The target is a bacterial MerR family transcriptional regulator.

Target sequence: MSVIVKKLYYSISEVCEMTQLKQYVLRYWENEFDILQPSKNRSGNRIYTKEDIENILVIKRLLYDEKYTIEGAKKVLSEEESHATIQTETDTIQLFREIKSDIMSIIKDLK

Starting nanobody, numbered sequentially along its chain: EVQLVESGGGQVETGGSLRLSCQASGSTDTILEMAWFRQRPGKEREFVATILDLSGRTTYGSSVKGRFTISRDNAKSTVYLQMNSLKPEDTAVYYCYAKLQPGESWGQGTQVTVSS

Predicted complex (target, then binder):
């Protein structure tokens, strides 16, 4: 039976092809980075979600493009986690302000 | 397959602002991330900013952090780069990039020139 819906899980070989990384690099990053913790199937093989692949791409950007050390990248990821929380709260407040403004405009147009 | 078309490049004075756009078409459901890279005169292509498809998480190069902002429209088909406080060293060809499942796609590039 062929899969009818969007692919949910990826093998390590598929992820390596997609990210242009070697398997030993991904296994090493698992040990180094808390954000990269893929599940394993019943056979003990790693399975990756799209979220896992996105985390791999973030790590790759920091190490390869921005030339961070492993420890530097860990620090940035920890700081980004804190900033993302703060940014989400700020975005929520801004969204409520925009909704309020839109509602006031609609009321005005109704006369 | 995904095709990328940049727009919004041009000439601006130091301290000025520009907004780049990149419209993606084709199999856009295969996109994992969209990004901006640039190539300054005599330099290799360098990372500027990225936005991940699922999470919307953004990452910036150290030389542009705090001045540039990457964002996208609600349909996730158009990505923007808001460039504020521009400096002459920001002069470059800016490329839109998409990482796909599998492969990748590059735009043709748009010239940004920041005059003194």
């Amino acid at each position: 039976m062929s899969v009818i819906v969007k692919k949910l899980y990826y093998s390590i070989s598929e992820v390596c092809e997609m990210t242009q990384l070697k398997q030993y690099v991904l296994r090493y990053w698992e040990n180094e980075f808390d954000i990269l913790q893929p599940s394993k199937n019943r056979s003990g093989n790693r399975i990756y979600t799209k979220e896992d692949i996105e985390n791999i791409l973030v790590i790759k950007r920091l190490l390869y493009d921005e030339k961070y050390t492993i420890e530097g990248a860990k620090k940035v990821l920890s700081e980004e986690e804190s900033h993302a929380t703060i940014q989400t709260e700020t975005d929520t407040i801004q969204l409520f302000r925009e909704i309020k403004s839109d509602i006031m405009s609609i009321i005005k147009d109704l006369k | 397959e995904v095709q990328l078309v940049e727009s919004g490049g041009g000439q601006v004075e130091t301290g000025g602002s520009l907004r780049l756009s990149c419209q993606a078409s084709g199999s856009t459901d295969t996109i994992l991330e969209m990004a901006w890279f640039r190539q300054r005169p005599g330099k290799e292509r360098e990372f500027v900013a990225t936005i991940l498809d699922l999470s919307g998480r953004t990452t910036y190069g150290s030389s542009v952090k705090g001045r540039f902002t990457i964002s996208r429209d609600n349909a996730k088909s158009t990505v923007y780069l808001q460039m504020n406080s521009l400096k002459p060293e920001d002069t470059a060809v800016y490329y839109c990039y998409a990482k796909l499942q599998p492969g990748e796609s590059w735009g043709q590039g748009t010239q940004v020139t920041v005059s003194s």

All structures and binding effects described here are computed predictions rather than measurements.

The first variant combines L32F in the binder's CDR1 with L52M in CDR2, and is predicted to bind more tightly than the starting design. Like leucine, F32 lies against target K50 and I53, but its larger ring trades target L57 for Y10 and M18. The flexible M52 picks up L57 while keeping target E54 and V58, and binder I31 gains a backbone hydrogen bond to K50. Broader nonpolar coverage probably helps, though neither substitution can be credited alone. Both are carried forward.

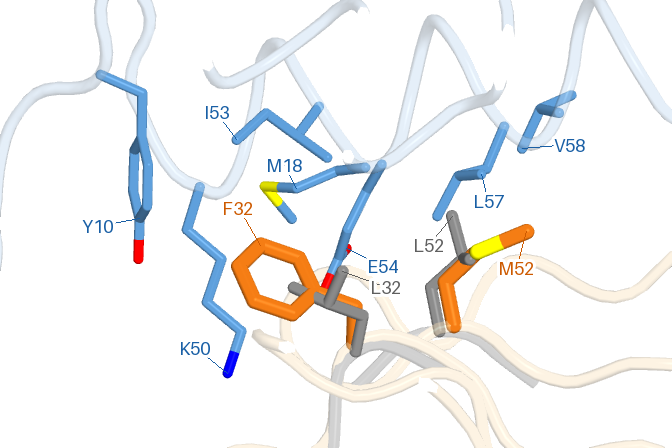
L32F and L52M with target Y10, M18, K50, I53, E54, L57 and V58, with old side chains in gray, new ones in orange and target residues in blue. Only one of the repeated predictions is pictured each time, with dashes for its possible hydrogen bonds; the description keeps to bonds found in a majority of the models.

With R57K in CDR2, predicted binding is about the same as for the best design so far. Arginine rests on target V58 and forms a salt bridge with E80, whereas lysine hydrogen-bonds to target N55. The new interaction may offset the lost ones. R57 stays.

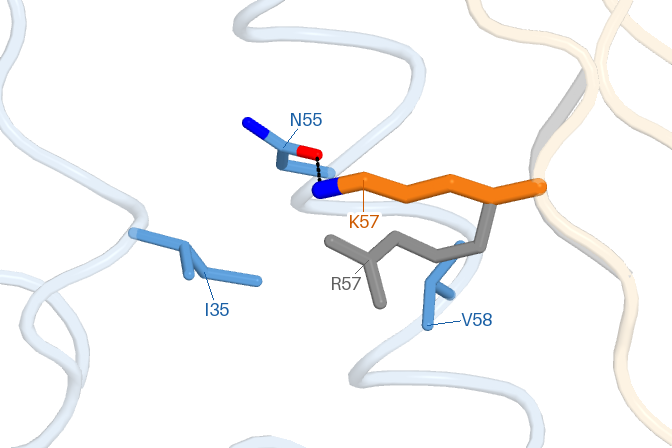
R57K with target I35, N55 and V58, with the old binder laid onto the new pose.

The substitution M52W has a large negative predicted effect. Methionine fits against target E54, L57 and V58, but with tryptophan no reliable bound arrangement emerges. The rigid double ring is probably too bulky for this helical surface, and M52 is kept.

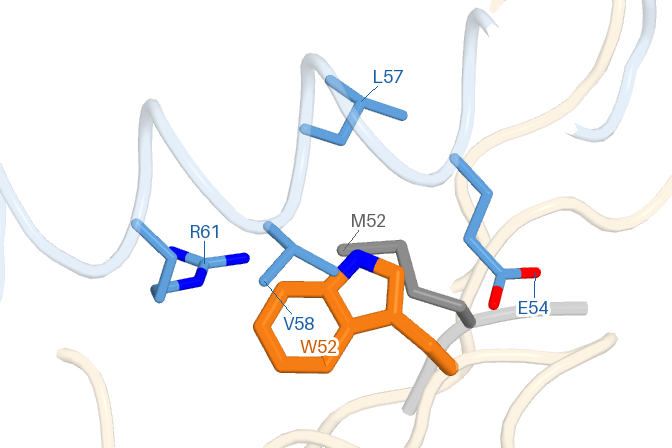
M52W beside target E54, L57, V58 and R61.

A variant carrying Y97Q in CDR3 is predicted to bind much more weakly. Tyrosine only grazes target R61, and glutamine makes no lasting contact. However, binder K99 loses both its packing against target M18 and its hydrogen bond to that residue's backbone, so the ring may help position the loop. Y97 remains.

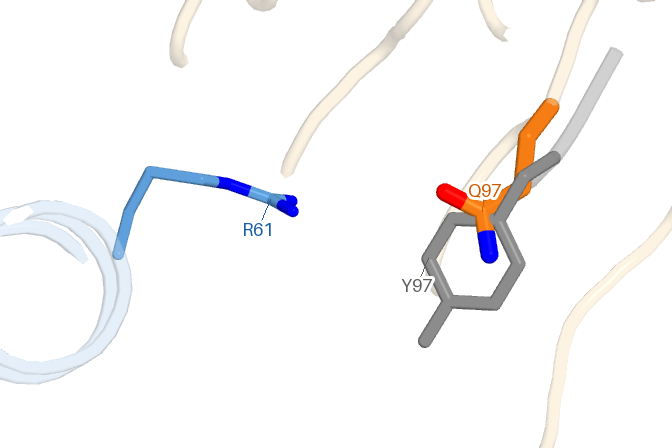
Y97Q near target R61.

For L54R in CDR2, the predicted effect is strongly negative. Leucine lies against target K50 and E51 and makes a backbone hydrogen bond to target E54, while the arginine variant cannot be placed with confidence. A long, positive side chain may be poorly tolerated beside K50. Leucine is retained.

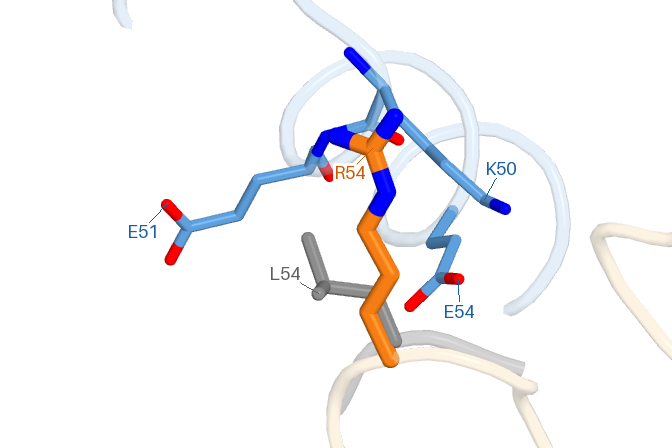
L54R with target K50, E51 and E54, with the variant laid onto the earlier design's pose.

Pairing D53S with L54I gives a variant predicted to bind far more weakly. Both positions keep their backbone hydrogen bonds to target E54, but serine gives up aspartate's packing and salt bridge with target K50, and isoleucine shifts its packing from target E51 to E54. Binder F32 also leaves target Y10, and binder K99 stops packing against target M18. The lost charge pair is a plausible cause, although isoleucine's branching could contribute. Neither substitution is kept.

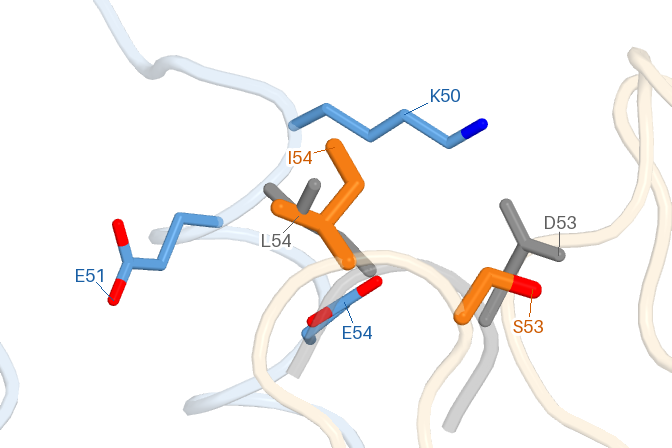
D53S and L54I beside target K50, E51 and E54.

Together, D29R and F32M in CDR1 have a large negative predicted effect. D29 merely brushes target K50, and arginine finds no steady partner. M32 holds target K50 and I53 but loses the ring's contacts with Y10 and M18, and the backbone bond from binder I31 disappears. This suggests that the ring matters, without ruling out harm from the charge reversal. The pair is discarded.

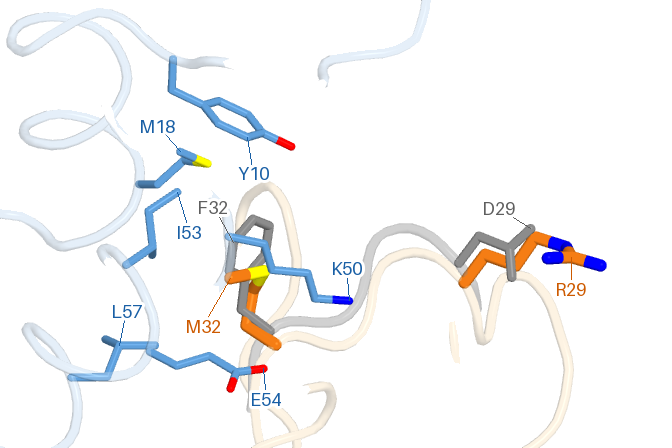
D29R and F32M with target Y10, M18, K50, I53, E54 and L57.

The CDR3 variant P102Y is predicted to bind more tightly. Proline has no steady target contact, tyrosine only just reaches target K7, and binder K99 loses its packing against target M18, so the contacts do not explain the gain. Removing proline's backbone constraint may let the loop settle differently. Y102 joins the best design so far.

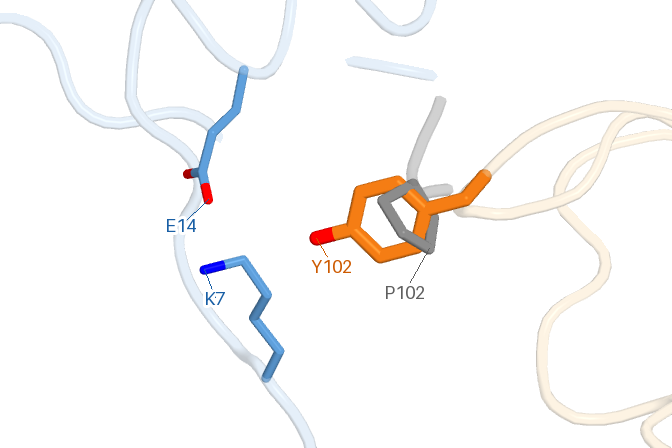
P102Y near target K7 and E14.

In CDR2, T59L has a positive predicted effect. Threonine touches only target L62, whereas leucine spreads across V58, R61 and L62. A larger nonpolar side chain probably suits this helix face, where even arginine offers a hydrocarbon stem. L59 is carried forward.

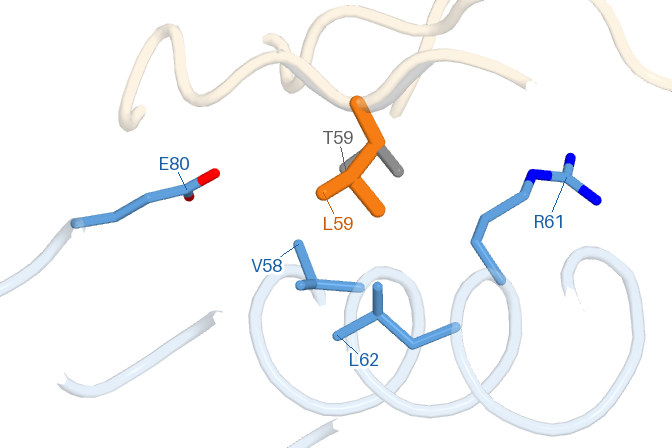
T59L with target V58, R61, L62 and E80, with the old binder laid onto the new pose.

The substitution Q101T in CDR3 leaves predicted binding essentially unchanged. Glutamine leans on target Y10, while threonine meets target M18, and binder Y102 now settles against target E17 and M18. The loop seems to exchange contacts of similar worth, and Q101 stays.

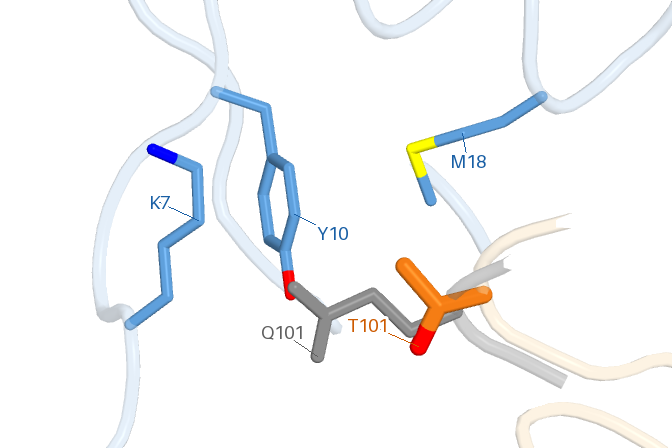
Q101T beside target K7, Y10 and M18.

For Y102I, the predicted effect is roughly neutral. Tyrosine's glancing contact with target K7 disappears, and isoleucine makes no stable replacement. This fits the idea that the earlier gain comes from removing proline. Y102 is retained.

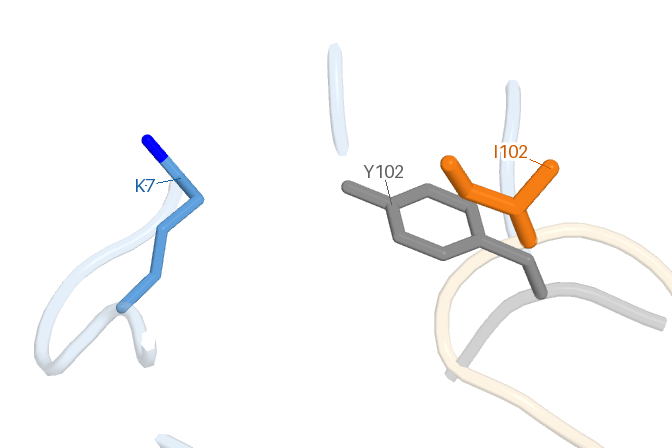
Y102I near target K7.

With M52N, the nanobody is predicted to bind much more weakly. Methionine's packing against target E54, L57 and V58 gives way to a complex that cannot be modelled reliably. Short, polar asparagine probably fails to cover this largely nonpolar patch, so the position appears sensitive to both size and polarity. M52 stays.

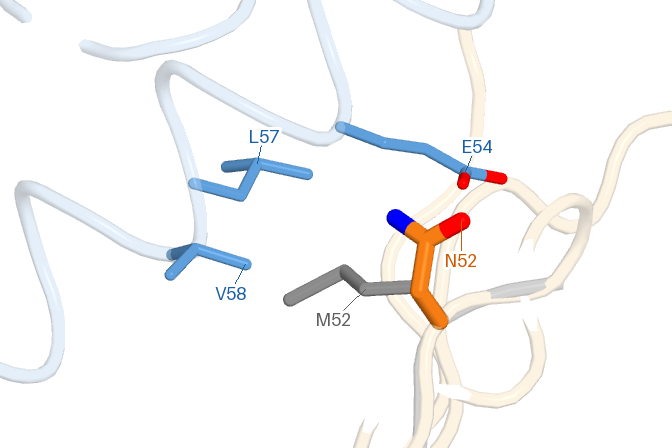
M52N with target E54, L57 and V58, with the variant laid onto the earlier design's pose.

The L59I variant is predicted to bind about as tightly as the best design so far. Isoleucine keeps target V58 and L62 but loses R61, which binder T50 now contacts. Either nonpolar isomer seems adequate here, and leucine remains.

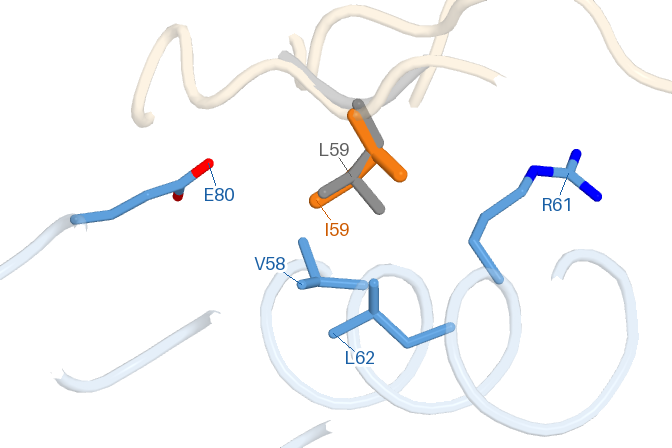
L59I beside target V58, R61, L62 and E80.

Combining D53L and S55G in CDR2 has a strongly negative predicted effect. The backbone bonds to target E54 survive, but leucine loses the packing and salt bridge with target K50, and glycine lacks serine's side-chain hydrogen bond to E54. Binder I31 loses its bond to K50 and F32 leaves target Y10, while new CDR3 contacts with target E17 and M18 apparently cannot compensate. Both variants lacking D53 fare poorly, though neither isolates its role. These substitutions are dropped.

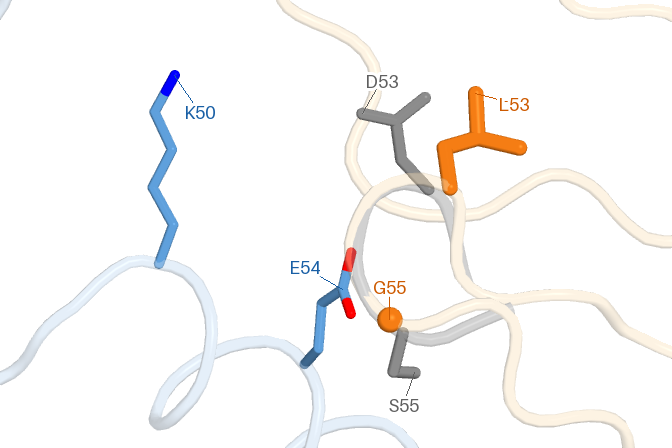
D53L and S55G with target K50 and E54.

A variant with M52F and Q101V is predicted to bind more weakly. Phenylalanine meets target E54, L57 and V58 just as methionine does. Valine only skims target Y10 and M18, and binder F32 also loses Y10. The stiffer ring at 52 or the looser hold on Y10 could be responsible, and the two cannot be separated. Neither substitution is adopted.

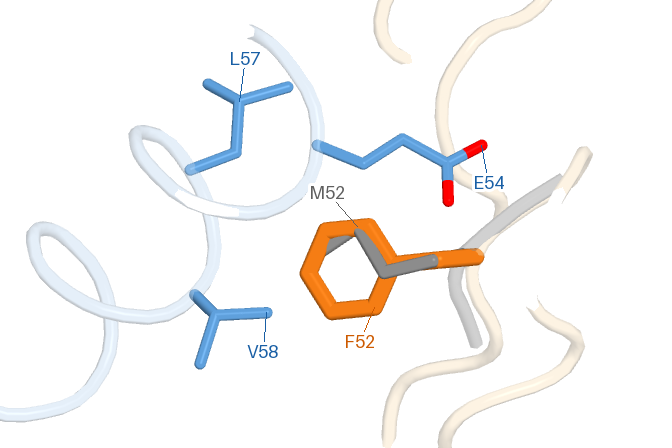
M52F beside target E54, L57 and V58.

The substitution Y97F makes no appreciable difference to predicted binding. Both rings lightly touch target R61. Set beside Y97Q, this suggests that the ring matters and the hydroxyl is dispensable. Y97 is kept.

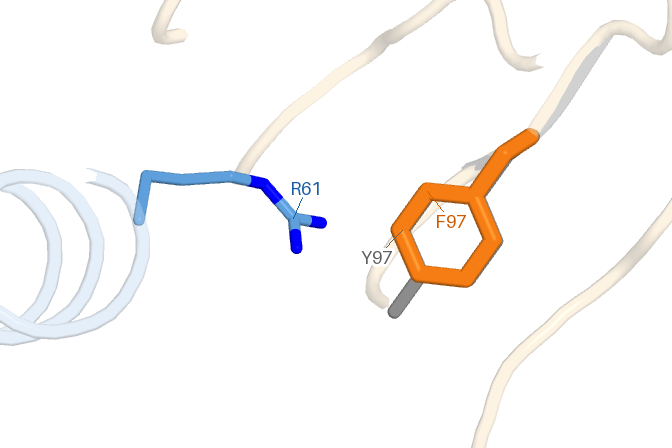
Y97F near target R61.

The best design overall carries L32F, L52M, T59L and P102Y. It is predicted to bind much more tightly than the starting nanobody, and its interface is modelled with confidence.

Final sequence: EVQLVESGGGQVETGGSLRLSCQASGSTDTIFEMAWFRQRPGKEREFVATIMDLSGRTLYGSSVKGRFTISRDNAKSTVYLQMNSLKPEDTAVYYCYAKLQYGESWGQGTQVTVSS

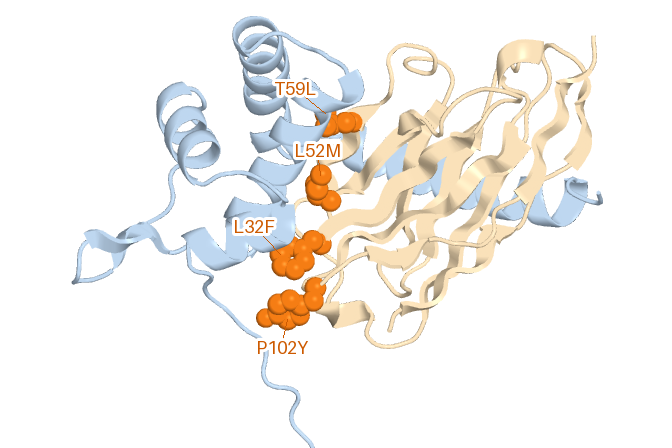
The final complex, with the target in pale blue, the binder in pale orange and the side chains of L32F, L52M, T59L and P102Y as orange spheres.

Against this target, the predictions favor well-fitted nonpolar side chains at the main packing sites. These are an aromatic ring at binder position 32 against target Y10, M18, K50 and I53, a flexible methionine at 52 against target E54, L57 and V58, and leucine or isoleucine at 59 against target V58 and L62.

Around these sites, they favor keeping the salt bridge from binder D53 to target K50 and the hydrogen bonds from binder residues 53 to 55 to target E54. Binder E33 and F47 also engage target R61, though neither is varied. In CDR3, an aromatic residue at 97 and tyrosine or isoleucine in place of proline at 102 are preferred despite little direct contact, while 57 tolerates lysine and 101 threonine. The predictions argue against a very bulky or small polar residue at 52, arginine at 54 and glutamine at 97, and, less certainly, against giving up F32 or D53.